The target was a Kazal-like domain-containing protein from Arctia plantaginis.
Target sequence: MAFTYGILLLVVAQMSTAFAHPPCACTRNFQPVCGSDAQTYNNKCLLDCASSQSETKITVYKDVSCESLRIPDSCICNAIHLPVCGNDGKTYSNECDLNCNKERFNKLLVVEHSGPCQSQ
Starting binder, a minibinder of 81 residues: MPDEFMEDDIREMIRQVREMKDQMGGEAKEIFEQVENLQRQLERIRRRRRKKGDTEETYEMEEELLEQIFEYLIIIMFLLN

Modelled complex:
Amino acid sequence: MAFTYGILLLVVAQMSTAFAHPPCACTRNFQPVCGSDAQTYNNKCLLDCASSQSETKITVYKDVSCESLRIPDSCICNAIHLPVCGNDGKTYSNECDLNCNKERFNKLLVVEHSGPCQSQ
Amino acid sequence: MPDEFMEDDIREMIRQVREMKDQMGGEAKEIFEQVENLQRQLERIRRRRRKKGDTEETYEMEEELLEQIFEYLIIIMFLLN
Repeated sequence: MAFTYGILLLVVAQMSTAFAHPPCACTRNFQPVCGSDAQTYNNKCLLDCASSQSETKITVYKDVSCESLRIPDSCICNAIHLPVCGNDGKTYSNECDLNCNKERFNKLLVVEHSGPCQSQ
Repeated sequence: MPDEFMEDDIREMIRQVREMKDQMGGEAKEIFEQVENLQRQLERIRRRRRKKGDTEETYEMEEELLEQIFEYLIIIMFLLN
């Protein structure tokens, strides 16, 4: 009898340790934003409220949810080996591979010269 | 001074993500390798600016690289959550 009450009290006590920070008083509009903390907020007001309660300032990164940020899919390139050197200092197997990396990861990427970045 | 604020955020994000490198799945790991490549390209541009002086083109390239790095770090942090 007594042991079961002790266990129940411990479980209840653990559940009641939630912190009582004031909730944000924001409108219900749904215009999601992605914060600089990689969290999606239902609107900018909620982001601003979280920022005011945080030691680290949170800014709007983009006016979309974080889930909508995506890397473009991989490309299909032929297997022909005609290496090029990118302006990032990296050798690509062919210009298609370089353009795929440009589209996916590095918008500034261009062919610097034909052939590998180093003659080796 | 908006560039200074963003770059401080980028440094902290890279520190956090690097500490989690062994926990990354394939997609997050691939993106982080690209972040490291972008950091190297950024240093090449900054070195060129110190030697040859600033141009509007090199300044714009630096800002674009920082924005790309920041976006990819946001994506990595989301994938790891």
All structures and binding outcomes described here were computed from predicted interfaces, and none has been measured.

The first variant carried two neighboring replacements on the binder's third helix, F70M and E71D, and was predicted to leave binding essentially unchanged from the template, which at this point was the starting design. Phe70 had rested against the target's Ser36 and Tyr61, and Met70 covered the same two residues. Glu71 had hydrogen-bonded to Tyr61 and formed a salt bridge with Lys62; Asp71 kept both and added a backbone hydrogen bond to Tyr61. Both replacements preserved the character of the original side chains, which probably explains the small effect. The template stayed as it was.

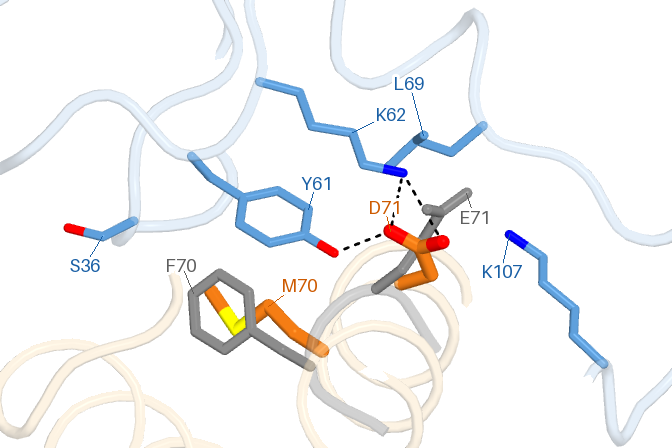
Binder replacements F70M and E71D near target residues Ser36, Tyr61 and Lys62, with the old side chains in gray, the new ones in orange and the target's residues in blue. The close-ups each come from a single predicted structure, whose polar contacts are dashed; the description keeps to bonds found in a majority of the models.

The next variant combined Q34H on the second helix with L65M and F70M on the third, and was predicted to weaken binding greatly. In the template, Gln34 lay against the target's Phe105, Leu65 against Leu108, and Phe70 against Ser36 and Tyr61. The model gave no dependable placement for the variant, so its new contacts could not be read. F70M had been neutral alongside E71D, which makes it a less likely culprit, but nothing here separated Q34H from L65M. The template was kept.

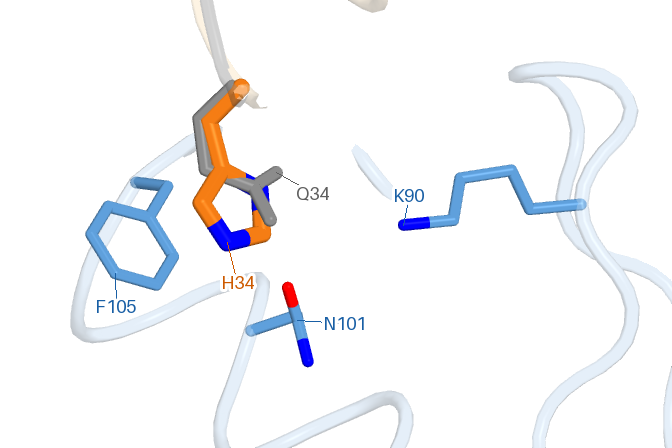
Binder replacement Q34H, with target residues Lys90, Asn101 and Phe105.

R49E, on the second helix, was then paired with F70M on the third, and this variant was a better predicted binder than the template. Residue 49 had no lasting contact with the target as either Arg or Glu. Met70 kept its packing on the target's Tyr61 but no longer rested on Ser36. Elsewhere, the binder's Glu64 gained a salt bridge with the target's Lys107, and the backbone of Glu71 gained a hydrogen bond to Tyr61. These new polar contacts may account for the gain, though the share of each replacement is unknown. Both were carried forward.

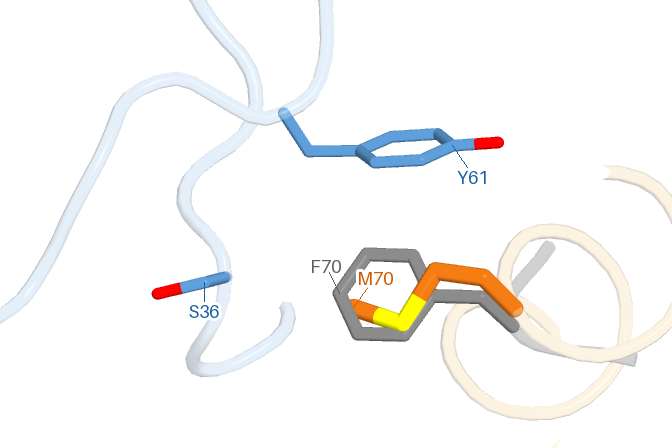
Binder replacement F70M, with target residues Ser36 and Tyr61.

A single replacement followed near the end of the third helix: F78R, computed to be favorable. Phe78 had packed on the target's Cys66 and Glu67. Arg78 still covered both, and added a salt bridge with Glu67 and a side-chain hydrogen bond to the backbone of Ala38. A positive charge beside an acidic residue plausibly suits this spot better than an aromatic ring. Nearby contacts also shifted: the backbone hydrogen bond to Tyr61 passed from Glu71 to Glu67, and Ile74 exchanged Ser36 for Cys34. Because this replacement was made alone, the predicted gain belongs to it. Arg78 joined the template.

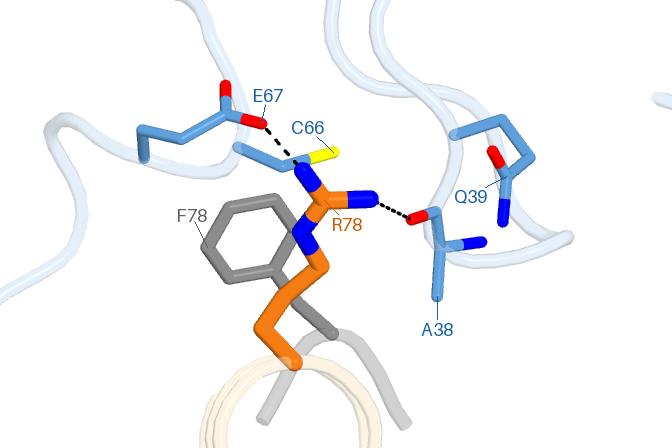
Binder replacement F78R, with target residues Ala38, Gln39, Cys66 and Glu67.

E64D and E71F, both on the third helix, made up the next variant, which was predicted to impair binding severely. Glu64 had paired with the target's Lys107 and packed on Leu108; the shorter Asp64 held neither contact steadily. Glu71 had hydrogen-bonded to Tyr61 and paired with Lys62, whereas Phe71 packed on Leu69 and Arg70 and kept only a backbone hydrogen bond to Tyr61. The loss of acidic partners for two target lysines is a likely reason, even though the binder's Glu67 picked up a salt bridge with Lys62. The two effects were not separated, and the template did not change.

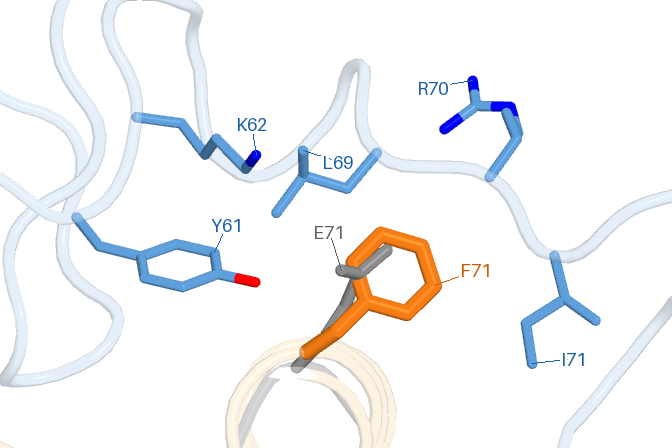
Binder replacement E71F, with target residues Tyr61, Lys62, Leu69, Arg70 and Ile71.

Three replacements came next, F5Y and D9M on the first helix and Q41E on the second, and together they were computed to be strongly unfavorable. In the template, Phe5 packed on the target's Lys57, Asp9 made only slight contact with Ser36, and Gln41 packed on Asp88 while hydrogen-bonding to Asn106. The variant's placement was too uncertain to show what replaced these contacts. Glu41 would have put a negative charge near the acidic Asp88, a possible cause, but the three replacements cannot be told apart. None was kept.

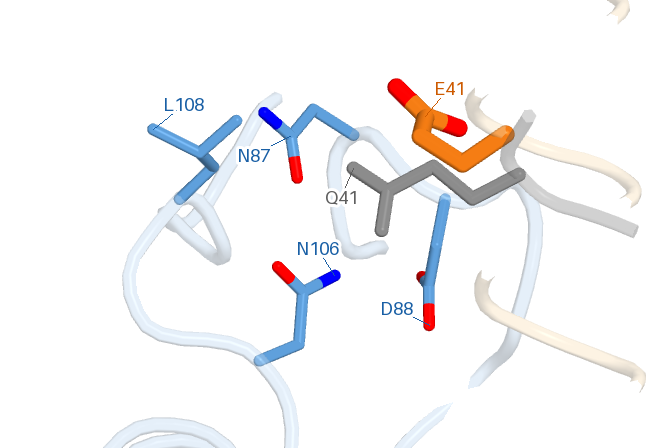
Binder replacement Q41E, with target residues Asn87, Asp88, Asn106 and Leu108.

Q41Y on the second helix and Y72D on the third formed a variant predicted to destabilize the complex by a wide margin. Gln41 had its contacts with the target's Asp88 and Asn106, while Tyr72 packed on Ile71 and Phe105 and hydrogen-bonded through its side chain to the backbone of Arg104 and Phe105. No trustworthy pose emerged for the variant. A likely contributor was Asp72, whose small, charged side chain is a poor match for the hydrophobic Ile71 and Phe105, but Tyr41 may also have played a part. The template stood.

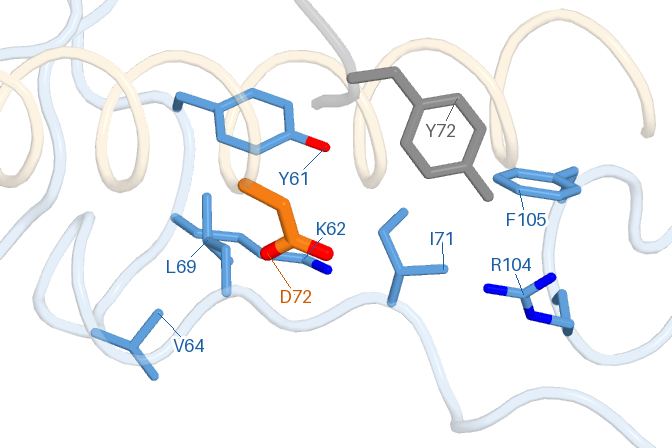
Binder replacement Y72D, laid onto the earlier design's pose, with target residues including Leu69, Ile71, Arg104 and Phe105.

With L38W on the second helix and E71K on the third, the variant was a far poorer predicted binder. Leu38 had packed on the target's Asn106, and Glu71 had contacted Tyr61 and Leu69 and paired with Lys62. The model could not place the variant reliably. Lys71 would have turned an attraction to Lys62 into a repulsion between like charges, which may explain much of the loss; the effect of the much larger Trp38 remained unresolved. Neither replacement was adopted.

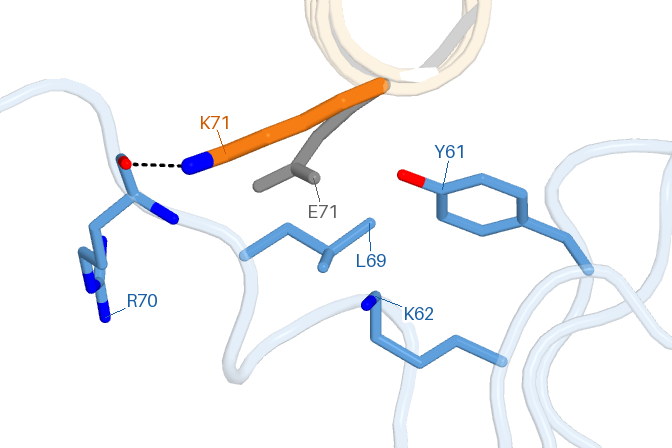
Binder replacement E71K, with target residues Tyr61, Lys62, Leu69 and Arg70.

I31T on the second helix was joined with I75L on the third, and binding was predicted to weaken greatly. Both isoleucines had packed on the target's Ile71, and Ile75 also touched Leu69. Again the computed placement was not dependable enough to give new contacts. Thr31 is more polar than isoleucine and offers less hydrophobic surface, a plausible weakness against Ile71. I75L kept a hydrophobic side chain of equal size, but its effect was not isolated. The template retained both isoleucines.

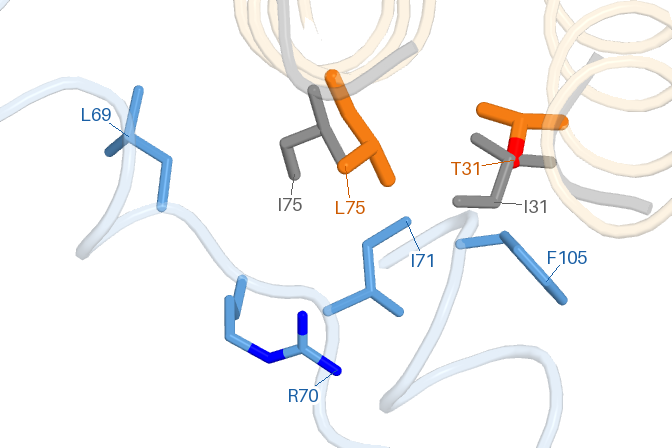
Binder replacements I31T and I75L, with target residues Leu69, Arg70, Ile71 and Phe105.

R48F, on the second helix, and M61A, at the start of the third-helix contacts, gave a variant predicted to impair binding, though not drastically. Arg48 had formed a salt bridge with the target's Glu112, and Phe48 found no lasting partner. Met61 had packed on Leu108, which the much smaller Ala61 could only graze. Lost charge pairing and lost hydrophobic cover both fit the result, in unknown proportion. The template was unchanged.

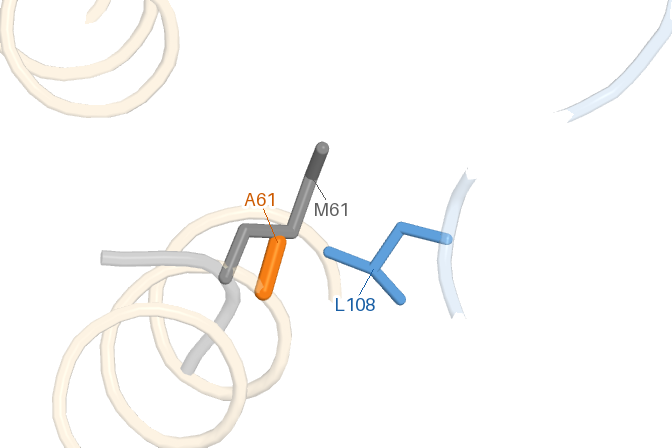
Binder replacement M61A, with target residue Leu108.

Another triple variant brought together Q41N on the second helix with I74V and R78V on the third; it was computed to be highly unfavorable. Gln41 had touched the target's Asp88 and Asn106. Ile74 packed among Cys34, Ala38, Tyr61, Cys66 and Leu69, and Arg78 held its salt bridge with Glu67. The variant had no reliable pose. Val78 could not have paired with Glu67, a likely part of the loss, but Asn41 and the slightly smaller Val74 were changed at the same time. All three replacements were dropped.

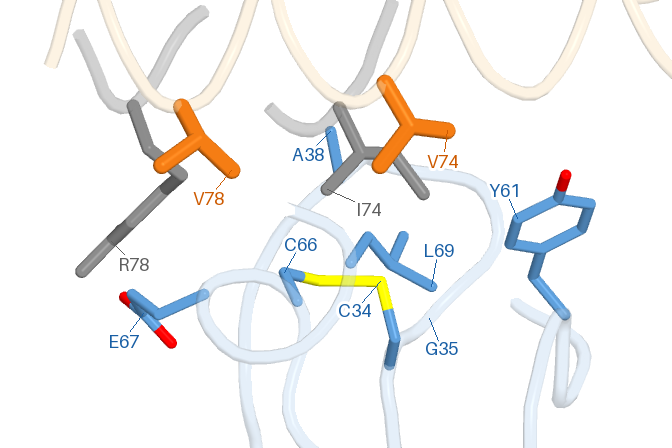
Binder replacements I74V and R78V, with target residues including Cys34, Ala38, Tyr61, Cys66 and Glu67.

Q41M on the second helix and E71D on the third were then combined, and this variant was predicted to strengthen binding. Gln41 had packed on the target's Asp88 and hydrogen-bonded to Asn106; Met41 packed on Leu108 instead. Asp71 kept the hydrogen bond to Tyr61 and the salt bridge with Lys62 but gave up Leu69, while the binder's Glu67 gained its own salt bridge with Lys62. Methionine's nonpolar side chain is a natural match for Leu108, and E71D had been neutral beside F70M, so Met41 may have mattered more, though this was not tested alone. Both entered the template.

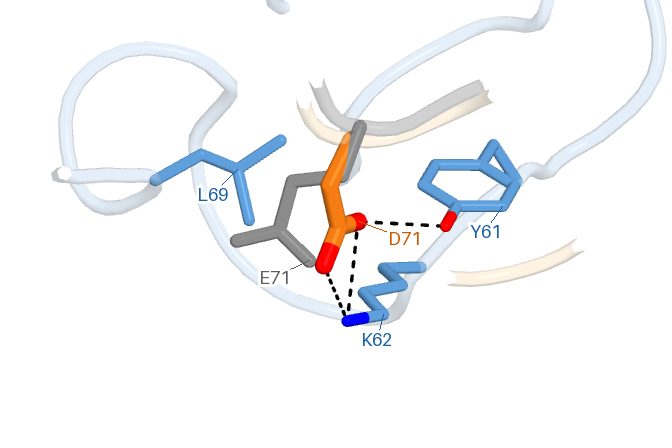
Binder replacement E71D, with target residues Tyr61, Lys62 and Leu69.

I31L, a lone replacement on the second helix, was predicted to bind about as well as the template. Ile31 had packed on the target's Ile71; Leu31 did the same and also reached Phe105. The two side chains are equally large and similarly hydrophobic, which probably explains why the extra contact brought no clear gain. Ile31 stayed.

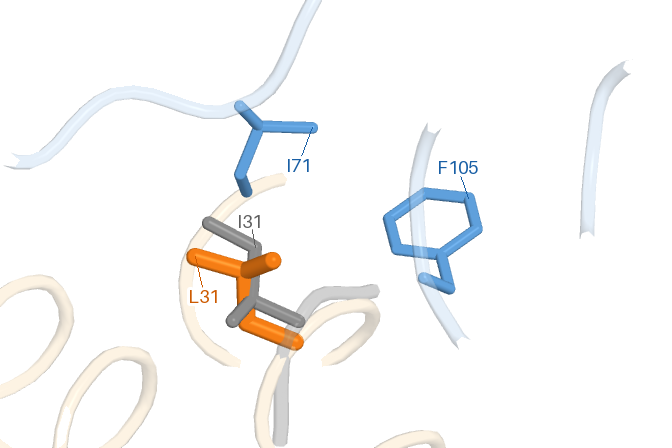
Binder replacement I31L, with target residues Ile71 and Phe105.

M41F on the second helix, with Q68K and Y72V on the third, produced a variant predicted to destabilize the complex greatly. The binder moved to a different pose. Phe41 and Lys68 had no steady contact with the target, and Val72 only brushed Val11 and Met15. Gone were Met41's packing on Leu108, Gln68's contacts with Asn106 and Lys107, and Tyr72's with Ile71, Arg104 and Phe105, along with Glu64's salt bridge to Lys107. Lys68 would have brought a like charge toward Lys107, one possible trigger, but the shift obscures each replacement's role. The template was retained.

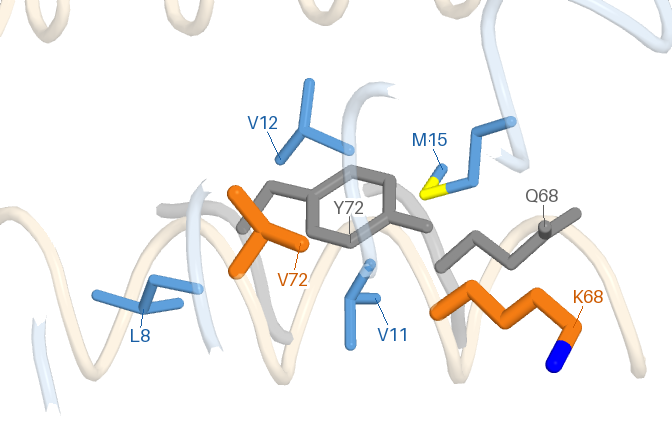
Binder replacements Q68K and Y72V, the old binder laid onto the new pose, with target residues Leu8, Val11, Val12 and Met15.

The single replacement E67R, on the third helix, was computed to be neutral. Glu67 had packed on and paired with the target's Lys62, and its backbone had hydrogen-bonded to Tyr61. Arg67 kept only the backbone bond, as expected for a positive side chain near a lysine. Asp71 also served Lys62 in the template, which may be why the loss cost so little. Elsewhere, Met41 gained packing on Asp88, Arg44 gained a salt bridge with Glu112, and Met6 lost Tyr61. Glu67 remained in the template.

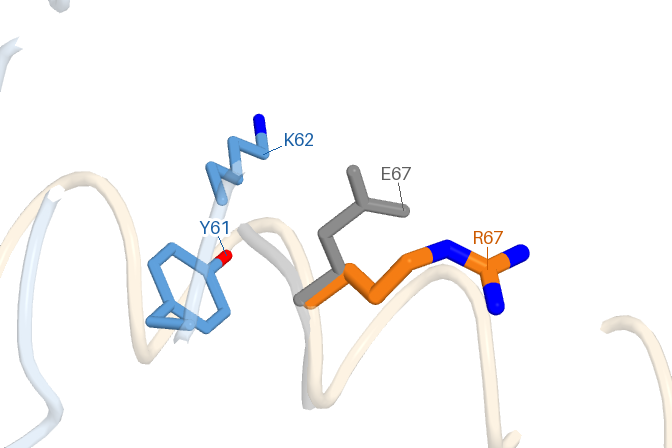
Binder replacement E67R, with target residues Tyr61 and Lys62.

F5E and M13L, on the first helix, were tried with Y72L on the third, and the variant was predicted to improve binding. Phe5 had made little contact with the target's Lys57, whereas Glu5 formed a salt bridge with it, a sensible pairing of opposite charges. Leu13 touched Ser36, Asp37 and Ala38 only lightly, where Met13 had packed on Ala38. Leu72 gave up Tyr72's hydrogen bonds to the backbone of Arg104 and Phe105 but still packed on Ile71 and Phe105. Arg78 gained hydrogen bonds to the backbone of Cys66 and Leu69. The replacements were not separated, and all three were carried forward.

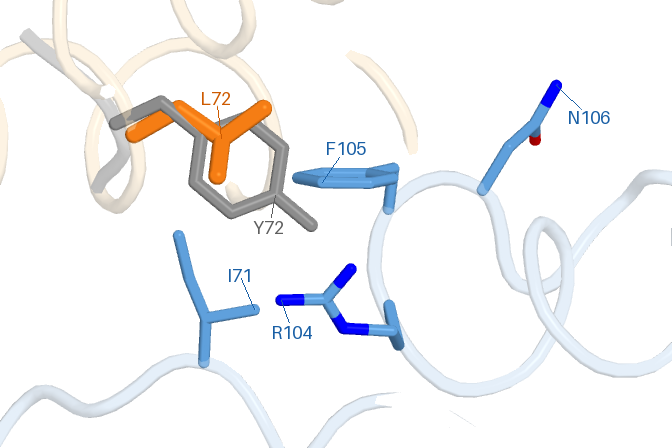
Binder replacement Y72L, with target residues Ile71, Arg104, Phe105 and Asn106.

Q34H and N37T, both on the second helix, gave a variant predicted to match the template closely. His34 packed on the target's Phe105 just as Gln34 had. Asn37 had hardly met Lys90, while Thr37 packed on Asp88 and Lys90 and hydrogen-bonded to the latter. Met41, however, lost its packing on Leu108, which may have offset the new contacts. The template kept Gln34 and Asn37.

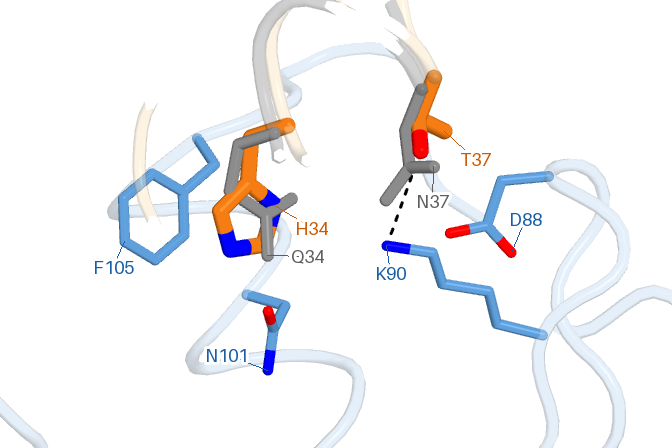
Binder replacements Q34H and N37T, with target residues Asp88, Lys90, Asn101 and Phe105.

E5F on the first helix, Q34R on the second and E67F on the third were combined in a variant predicted to weaken binding. Phe5 lost the salt bridge with the target's Lys57. Arg34 still packed on Phe105 and gained a hydrogen bond to Asn101, but sat close to Lys90. Phe67 packed on Tyr61 and kept the backbone hydrogen bond there, yet lost Lys62. Removing negative charge and adding positive charge near target lysines is a reasonable explanation, with the individual shares unknown. None of the three was adopted.

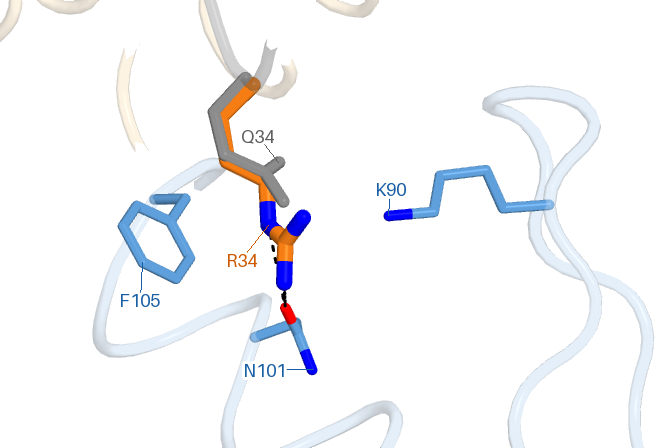
Binder replacement Q34R, with target residues Lys90, Asn101 and Phe105.

E12R on the first helix, L38N on the second and E64I on the third came together in a variant that was a better predicted binder than the template. Glu12 had lacked a steady contact, and Arg12 packed on the target's Thr56. Asn38 kept Leu38's packing on Asn106 and added a side-chain hydrogen bond to the backbone of Phe105. Ile64 gave up the salt bridge with Lys107 but stayed packed on Leu108, where a hydrophobic side chain plausibly fits well. Met41 also gained contacts with Asn87 and Asn106, and Gln68 a hydrogen bond to Asn106. The gain cannot be divided among the three, and all entered the template.

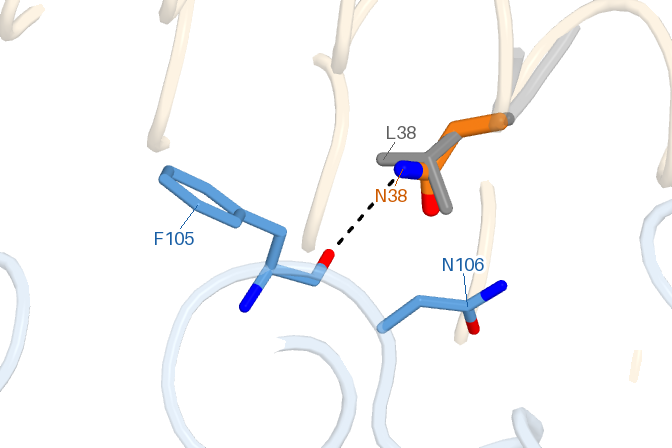
Binder replacement L38N, with target residues Phe105 and Asn106.

That template was the overall best, with a confidently predicted interface and a large predicted improvement over the starting design. It carried F5E, E12R, M13L, L38N, Q41M, R49E, E64I, F70M, E71D, Y72L and F78R.
Final binder sequence: MPDEEMEDDIRRLIRQVREMKDQMGGEAKEIFEQVENNQRMLERIRRRERKKGDTEETYEMEEILLEQIMDLLIIIMRLLN

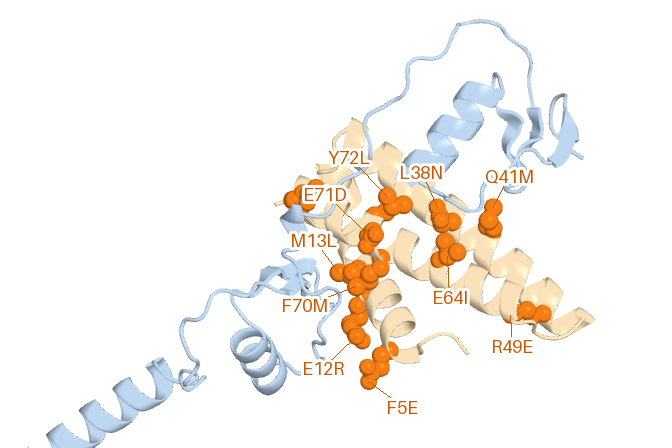
The whole final complex, with the target in pale blue, the binder in pale orange and the side chains that differ from the start as orange spheres.

Taken together, the predictions favored a binder that offers this target hydrophobic side chains in the middle of the interface and well-placed charges around them. Against the target's Ile71 and Phe105, positions 31, 72 and 75 called for hydrophobic cover. Ile and Leu were interchangeable at 31, and both Tyr and Leu served at 72, while Thr31, Asp72 and Val72 appeared only in variants with large predicted losses. Ile74 filled a neighboring patch around Cys34, Ala38 and Leu69. Around Leu108, Met41, Met61, Ile64 and Leu65 supplied the packing; Met41 and Ile64 arrived in improved variants, and Ala61 in a weakened one.

The target's lysines favored acidic partners: Glu5 for Lys57, and Asp71 or Glu71 for Lys62. Glu67 also paired with Lys62, but Arg was tolerated there when tested alone, so that position looked less demanding. Arg78, beside the target's Glu67, had the clearest support, since its gain over Phe was isolated. Asn38 and Gln68 suited the polar edge formed by Asn106 and the nearby backbone.

What the predictions advise against is positive charge facing the target's lysines at positions 34, 68 and 71, negative charge at 41 near Asp88 or at 72 among hydrophobic residues, and small or polar side chains where Ile71 and Leu108 need cover. Most of these warnings come from variants with several replacements, so they are best held as likely rather than settled.